The target is the divalent-cation tolerance protein CutA from Candidatus Gottesmanbacteria.

Target sequence: MNIIVVPCKDLKEAKKIARFLTSHKLAVCTNIIPSIISIYRWKGRVEEGREVLLLVKTVKSKLDAAITRIKELHSYGTPDLIHWETSKDVNWLSSWIKDELGK

Starting nanobody, numbered sequentially along the chain: QLQLVETGGGLVKPGGSLRLSCVVSGFDVEFYYMAWVRQAPGKELEWVSSIDGFDGETYYEDSVKGRFTISTDNAKNTLYLQMSSLKPEDTAVYYCARISPGTGEFGYWGQGTQVTVSS

All structures and outcomes here come from computed predictions of the interface, not from measurements.

## Step 1: Y33Q+E57I

The predicted consequence of Y33Q+E57I is weakened binding. In the starting design, the first incumbent, CDR1 residue Y33 grazes target K12 and K16, while E57 in CDR2 forms a salt bridge with K12. The variant has no reliable pose. Isoleucine cannot pair with a lysine's charge, which is a plausible cost, but the effects of the two mutations cannot be separated.

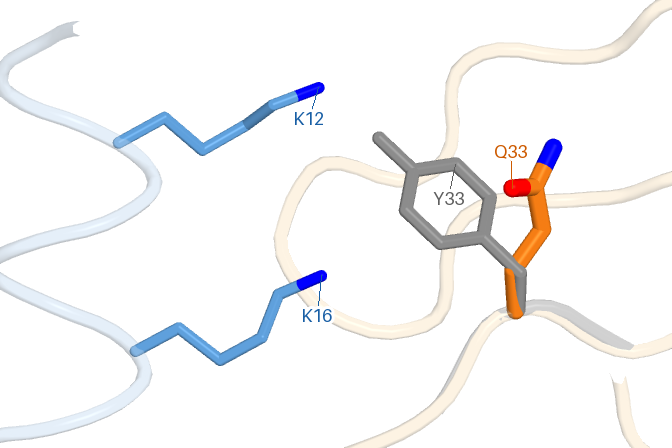
Y33Q overlaid on the incumbent's pose, with the old side chain in gray, the new one in orange, and target K12 and K16 in blue. Only one of the repeated predictions is pictured each time, with dashes for its possible hydrogen bonds; the description keeps to bonds found in a majority of the models.

## Step 2: D55G

D55G in the binder is predicted to weaken binding to the target. D55 belongs to a cluster of acidic CDR2 residues that form salt bridges with target K12. Glycine removes the carboxylate and makes the backbone more flexible. Either change could explain why the variant cannot be placed with confidence.

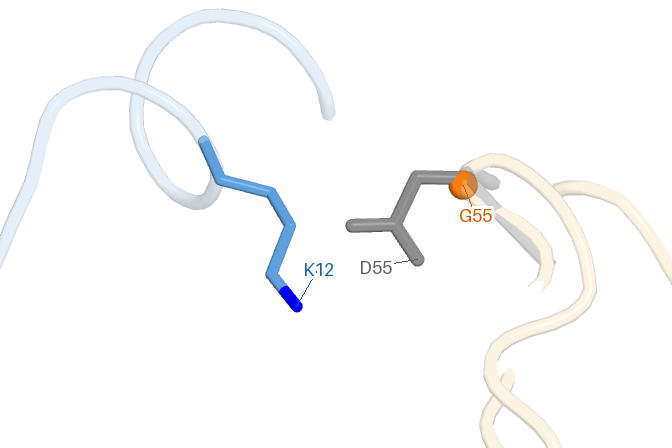
D55G beside target K12, laid onto the incumbent's pose.

## Step 3: F54D+G102Y

The expected effect of F54D+G102Y on affinity is detrimental. F54 in CDR2 rests against target K15, K16 and R19, and G102 in CDR3 only skims target H74 and S75. No dependable pose emerges for the pair. Aspartate complements the basic patch in charge but probably cannot replace a ring lying along those long side chains. The added bulk of tyrosine may also contribute.

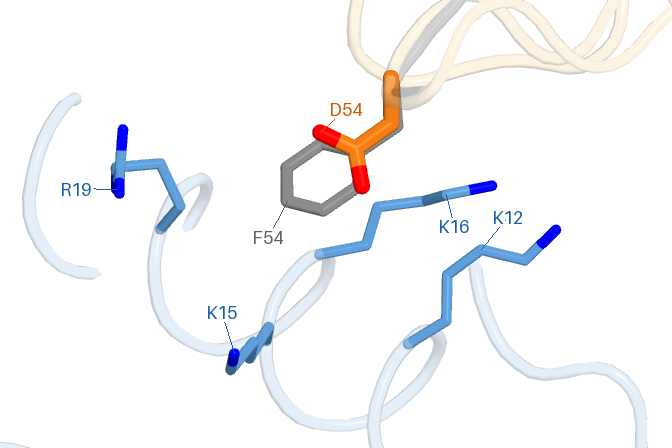
F54D on the incumbent's pose, with target K12, K15, K16 and R19.

## Step 4: F31Y+P101G

Per the model, binding after F31Y+P101G moves downward relative to the incumbent. CDR1 residue F31 sits against target R19, F20 and H24, while P101 in CDR3 lightly meets the target stretch from E72 to S75. The new contacts are uncertain. A hydroxyl may be awkward to accommodate near F20, or losing proline may loosen CDR3, and this pair does not distinguish the two.

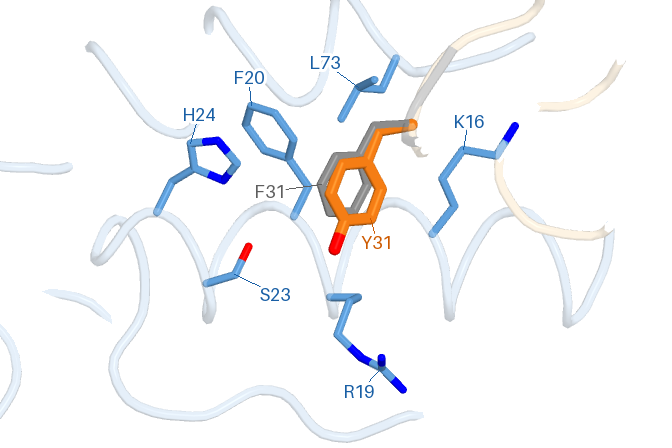
F31Y superimposed on the incumbent's pose, near target R19, F20, H24 and L73.

## Step 5: Y32I

Y32I results in weaker predicted binding. Y32 in CDR1 hydrogen-bonds to target E72 and lies against E72 and L73. Isoleucine remains hydrophobic but offers neither the hydroxyl nor the broad aromatic face, and the variant lacks a credible pose. Hydrophobic character alone appears insufficient here.

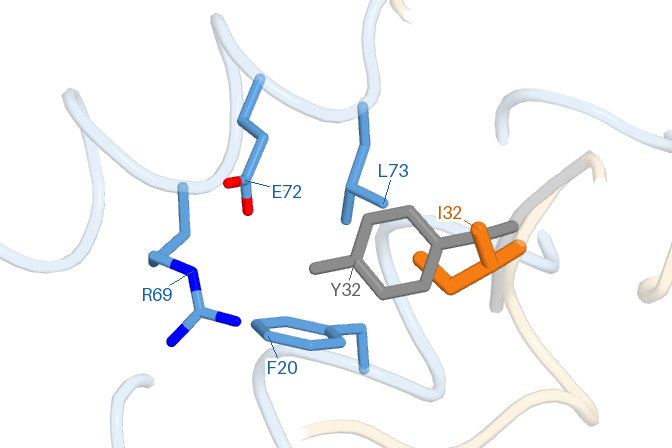
Y32I set on the incumbent's pose, with target F20, R69, E72 and L73.

## Step 6: F54W

Placing F54W in the binder weakens its modelled binding to CutA. The phenylalanine in CDR2 covers target K15, K16 and R19 along a helix, whereas the tryptophan variant has no trustworthy placement. Since both residues are aromatic, the result suggests that ring size and shape matter at this spot.

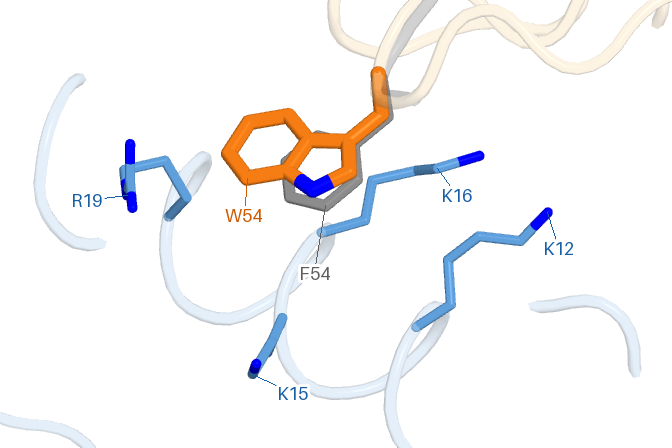
F54W laid onto the incumbent's pose, facing target K12, K15, K16 and R19.

## Step 7: D28G

The computed effect of D28G on affinity is unfavorable. D28 in CDR1 makes only marginal contact with target H24, yet the glycine variant cannot be positioned reliably. So light a contact does not explain the loss. Greater loop flexibility or the removal of negative charge could be involved.

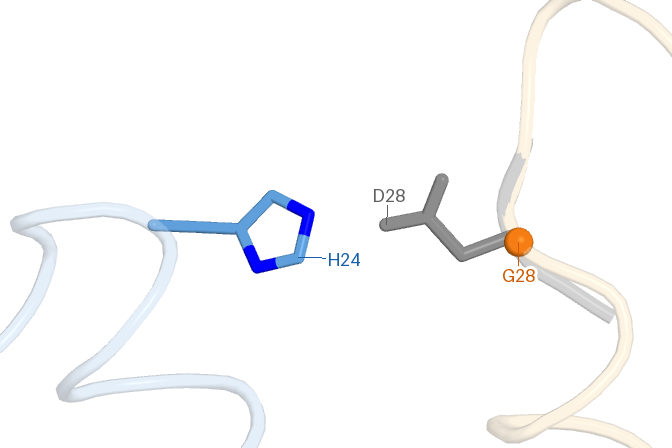
D28G and target H24, shown in the incumbent's pose.

## Step 8: D28M+D55E

With D28M+D55E, predicted binding falls below the incumbent's. Methionine replaces the CDR1 acid at the edge of target H24, and glutamate lengthens the CDR2 acid paired with target K12. Where the new side chains would sit is unresolved. The salt bridge may depend on the shorter reach of aspartate, but losing the acid at binder position 28 could equally account for the result.

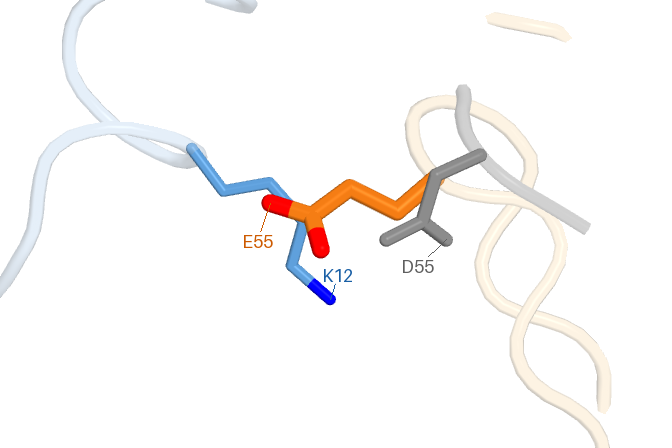
D55E overlaid on the incumbent's pose, next to target K12.

## Step 9: F31L+E57R

The modelled consequence of F31L+E57R is weaker binding. Leucine removes the CDR1 ring that meets target R19, F20 and H24, and arginine reverses the charge of a CDR2 partner of target K12. The complex has no convincing pose. Repulsion from the lysine and poorer packing are both reasonable explanations, and neither is isolated.

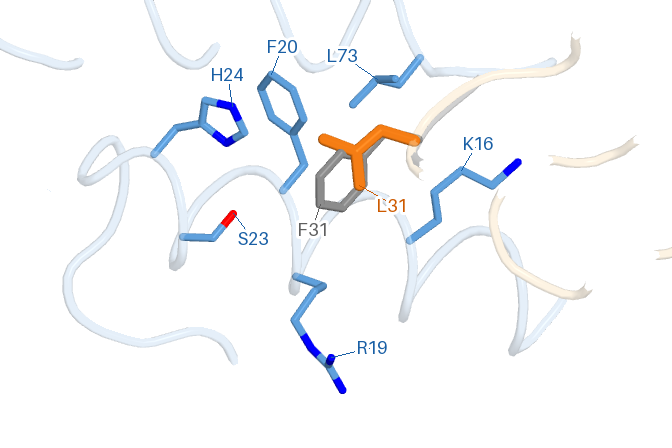
F31L on the incumbent's pose, among target residues including K16, R19, F20 and H24.

## Step 10: D52I+G102N

D52I+G102N in the binder is expected to weaken binding. D52 in CDR2 forms salt bridges with target K12 and K16, while G102 in CDR3 brushes target H74 and S75. Isoleucine cannot keep those charge pairs, which may be why no firm pose is found. The result says little about asparagine at position 102 on its own.

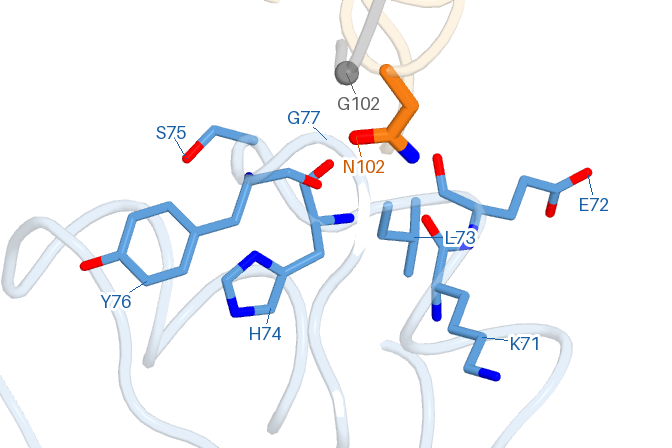
G102N superimposed on the incumbent's pose, beside target K71 through G77.

## Step 11: F31D

For predicted affinity, F31D is detrimental. This mutation alone exchanges the CDR1 ring lying against target R19, F20 and H24 for a short, charged side chain, and the pose becomes uncertain. Any attraction to R19 apparently fails to make up for the lost nonpolar contact. The starting design remains the incumbent.

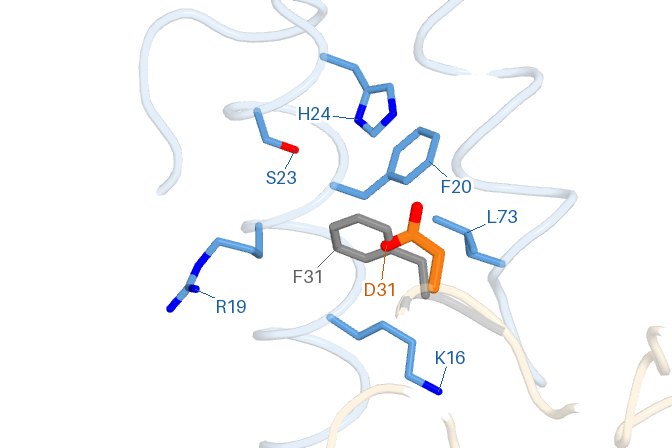
F31D laid onto the incumbent's pose, near target R19, F20, S23 and H24.

## Step 12: G102K

Per the model, G102K moves binding upward from the incumbent. Glycine at this CDR3 position hardly reaches target H74 and S75, whereas lysine hydrogen-bonds to the backbone of target K71, H74 and Y76. Here a target helix ends and runs into a loop. Such sites often expose carbonyl oxygens, which would suit an ammonium group on a long side chain. G102K is carried forward.

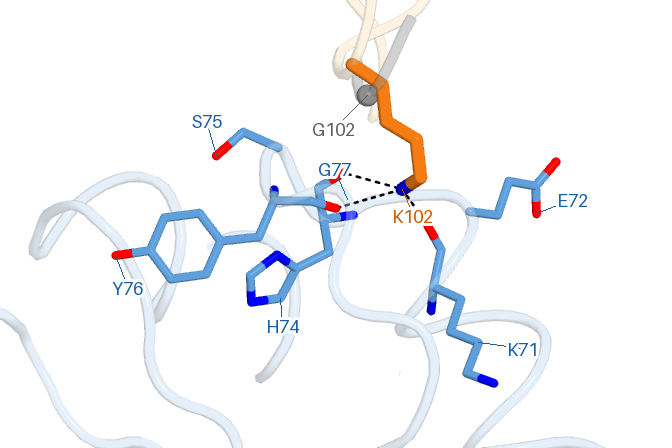
G102K with target K71, E72, H74, S75, Y76 and G77.

## Step 13: D28T

D28T in the binder is predicted to weaken binding severely. In the incumbent, which now carries K102, CDR1 residue D28 hydrogen-bonds to target H24. The threonine variant yields no reliable pose. Threonine can form hydrogen bonds too, so the loss suggests that charge, reach or an unbranched base to the side chain matters more than polarity alone.

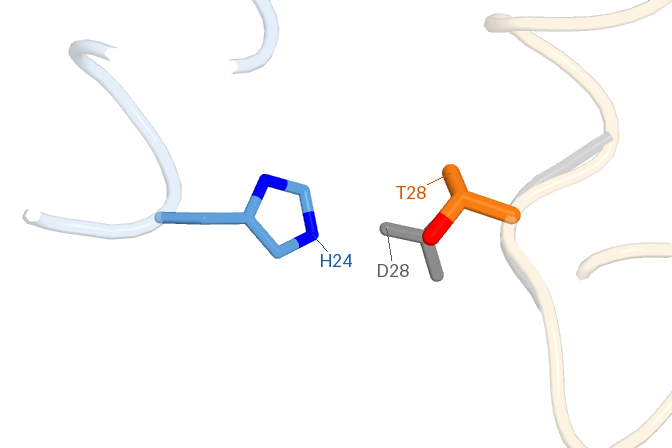
D28T set on the incumbent's pose, opposite target H24.

## Step 14: D28E

The expected effect of D28E on affinity is beneficial. Glutamate keeps the negative charge and the hydrogen bond to target H24, and its extra methylene may let CDR1 make that bond more comfortably. Elsewhere, binder R98 loses its salt bridge with target E72, so the contacts alone do not account for the gain. The incumbent now carries D28E+G102K.

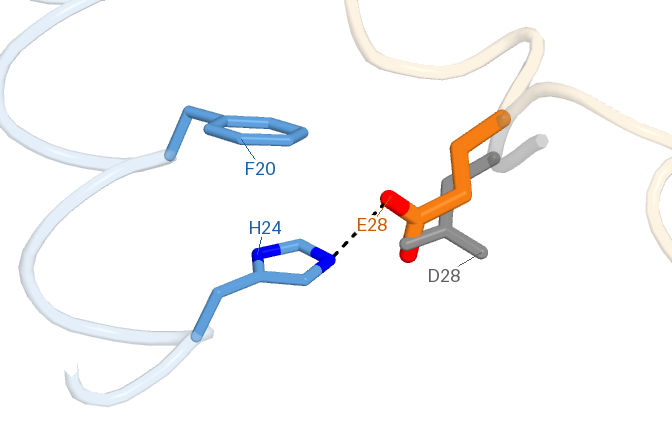
D28E alongside target F20 and H24.

## Step 15: Y32W+Y33D

After Y32W+Y33D, modelled binding rises above the incumbent's. In CDR1, Y32 by this stage leans on target L73, and tryptophan extends the packing to target E72 as well. Binder Y33 gives up a hydrogen bond to target K12, leaving D33 in faint contact with target K16.

The larger ring may cover the helix better, and another acid may suit the nearby lysines, but neither mutation can be credited separately. Both are carried forward.

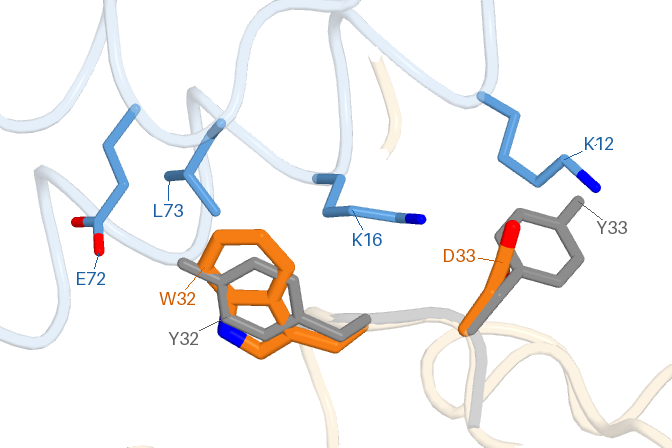
Y32W+Y33D with target K12, K16, E72 and L73.

## Step 16: K102S

The predicted consequence of K102S is roughly preserved binding. K102 in CDR3 hydrogen-bonds to the backbone of target K71, H74 and Y76 and rests on S75. Serine makes only glancing contact with target H74 through G77, while binder P101 gains packing against target L73.

That new contact may offset the loss, and the lysine's hydrogen bonds appear dispensable in this background. The incumbent keeps K102.

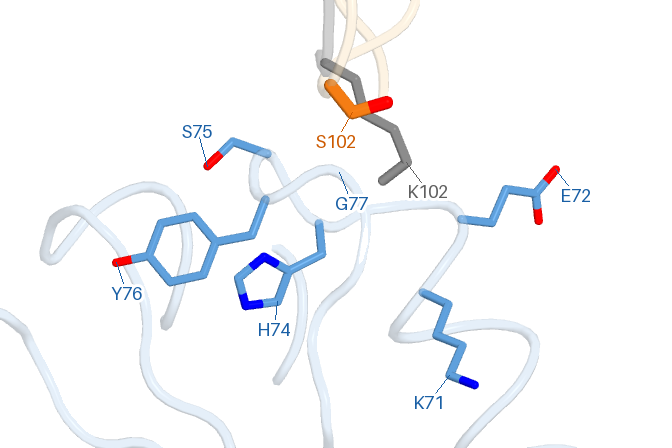
K102S beside target K71, E72 and H74 through G77.

## Step 17: W32M

W32M in the binder sharply weakens computed binding. W32 in CDR1 spreads across target E72 and L73, and with methionine the binder can no longer be placed confidently. A thin, flexible side chain probably cannot stand in for the flat ring. Together with Y32I, this points to a preference for an aromatic residue, and W32 stays.

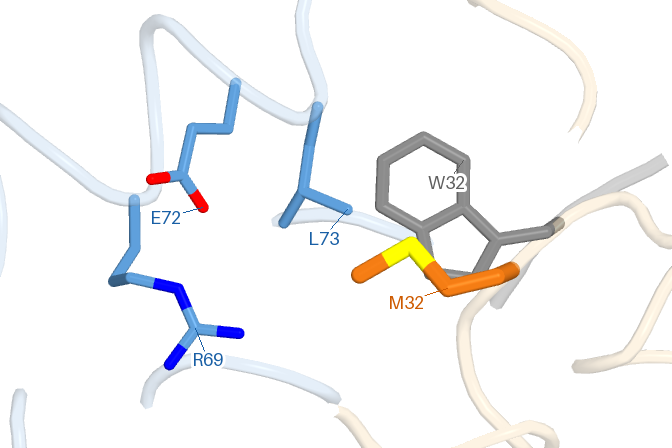
W32M near target R69, E72 and L73.

## Step 18: E28T+D33Y

The predicted effect of E28T+D33Y on affinity is strongly detrimental. In CDR1, threonine replaces the glutamate bonded to target H24, and tyrosine returns where aspartate grazes target K16. No dependable pose results. The large loss with D28T makes position 28 the likelier cause, although a contribution from D33Y cannot be excluded. Neither mutation is kept.

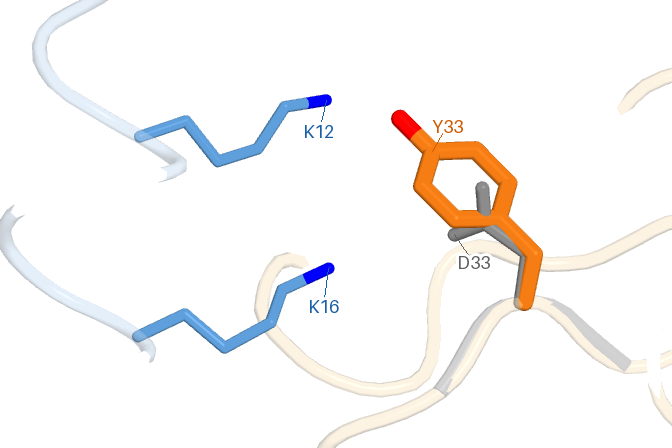
D33Y overlaid on the incumbent's pose, with target K12 and K16.

## The final design

The best design in the series carries D28E+Y32W+Y33D+G102K. Its predicted binding is far better than that of the start, and its modelled interface is moderately confident.

Final sequence: QLQLVETGGGLVKPGGSLRLSCVVSGFEVEFWDMAWVRQAPGKELEWVSSIDGFDGETYYEDSVKGRFTISTDNAKNTLYLQMSSLKPEDTAVYYCARISPKTGEFGYWGQGTQVTVSS

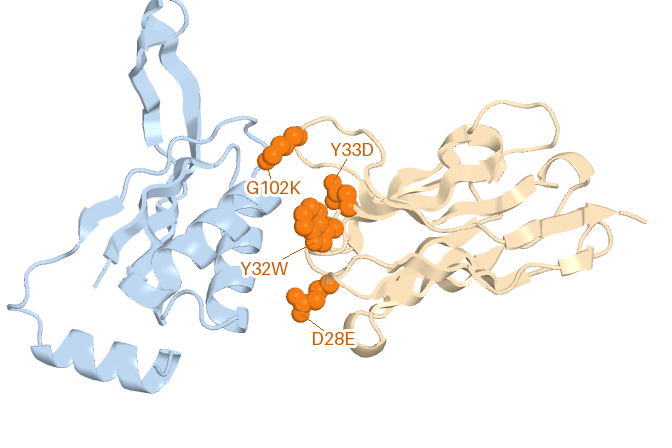
The whole final complex, with the target in pale blue, the binder in pale orange, and the side chains of D28E+Y32W+Y33D+G102K as orange spheres.

## What CutA wants from a binder

The predictions favor an acidic CDR2 facing the target's basic helix. Binder D52 pairs with target K12 and K16, and binder D55 and E57 also converge on K12. Every variant that alters these acids ranks lower, though only D55 is changed in isolation. In CDR1, position 28 favors an acid that can hydrogen-bond to target H24, with glutamate ahead of aspartate.

Aromatic residues supply much of the packing. Binder F31 lies against target K16, R19 and F20, binder F54 against target K15, K16 and R19, and binder W32 against target E72 and L73. Phenylalanine is the favored residue among those tried at 31 and 54. W32 and D33 improve on the original tyrosines as a pair, with their separate shares unknown.

In CDR3, lysine at 102 is favored over glycine and reaches the target backbone at K71, H74 and Y76. Serine does about as well in the final background, so this position seems to allow some choice.

The predictions argue against threonine or glycine at binder position 28, nonaromatic residues at 31 and 32, a larger ring at 54, and removing or reversing the charges in CDR2. They also caution against trading a packing ring for an acid simply because the neighboring target residues are basic.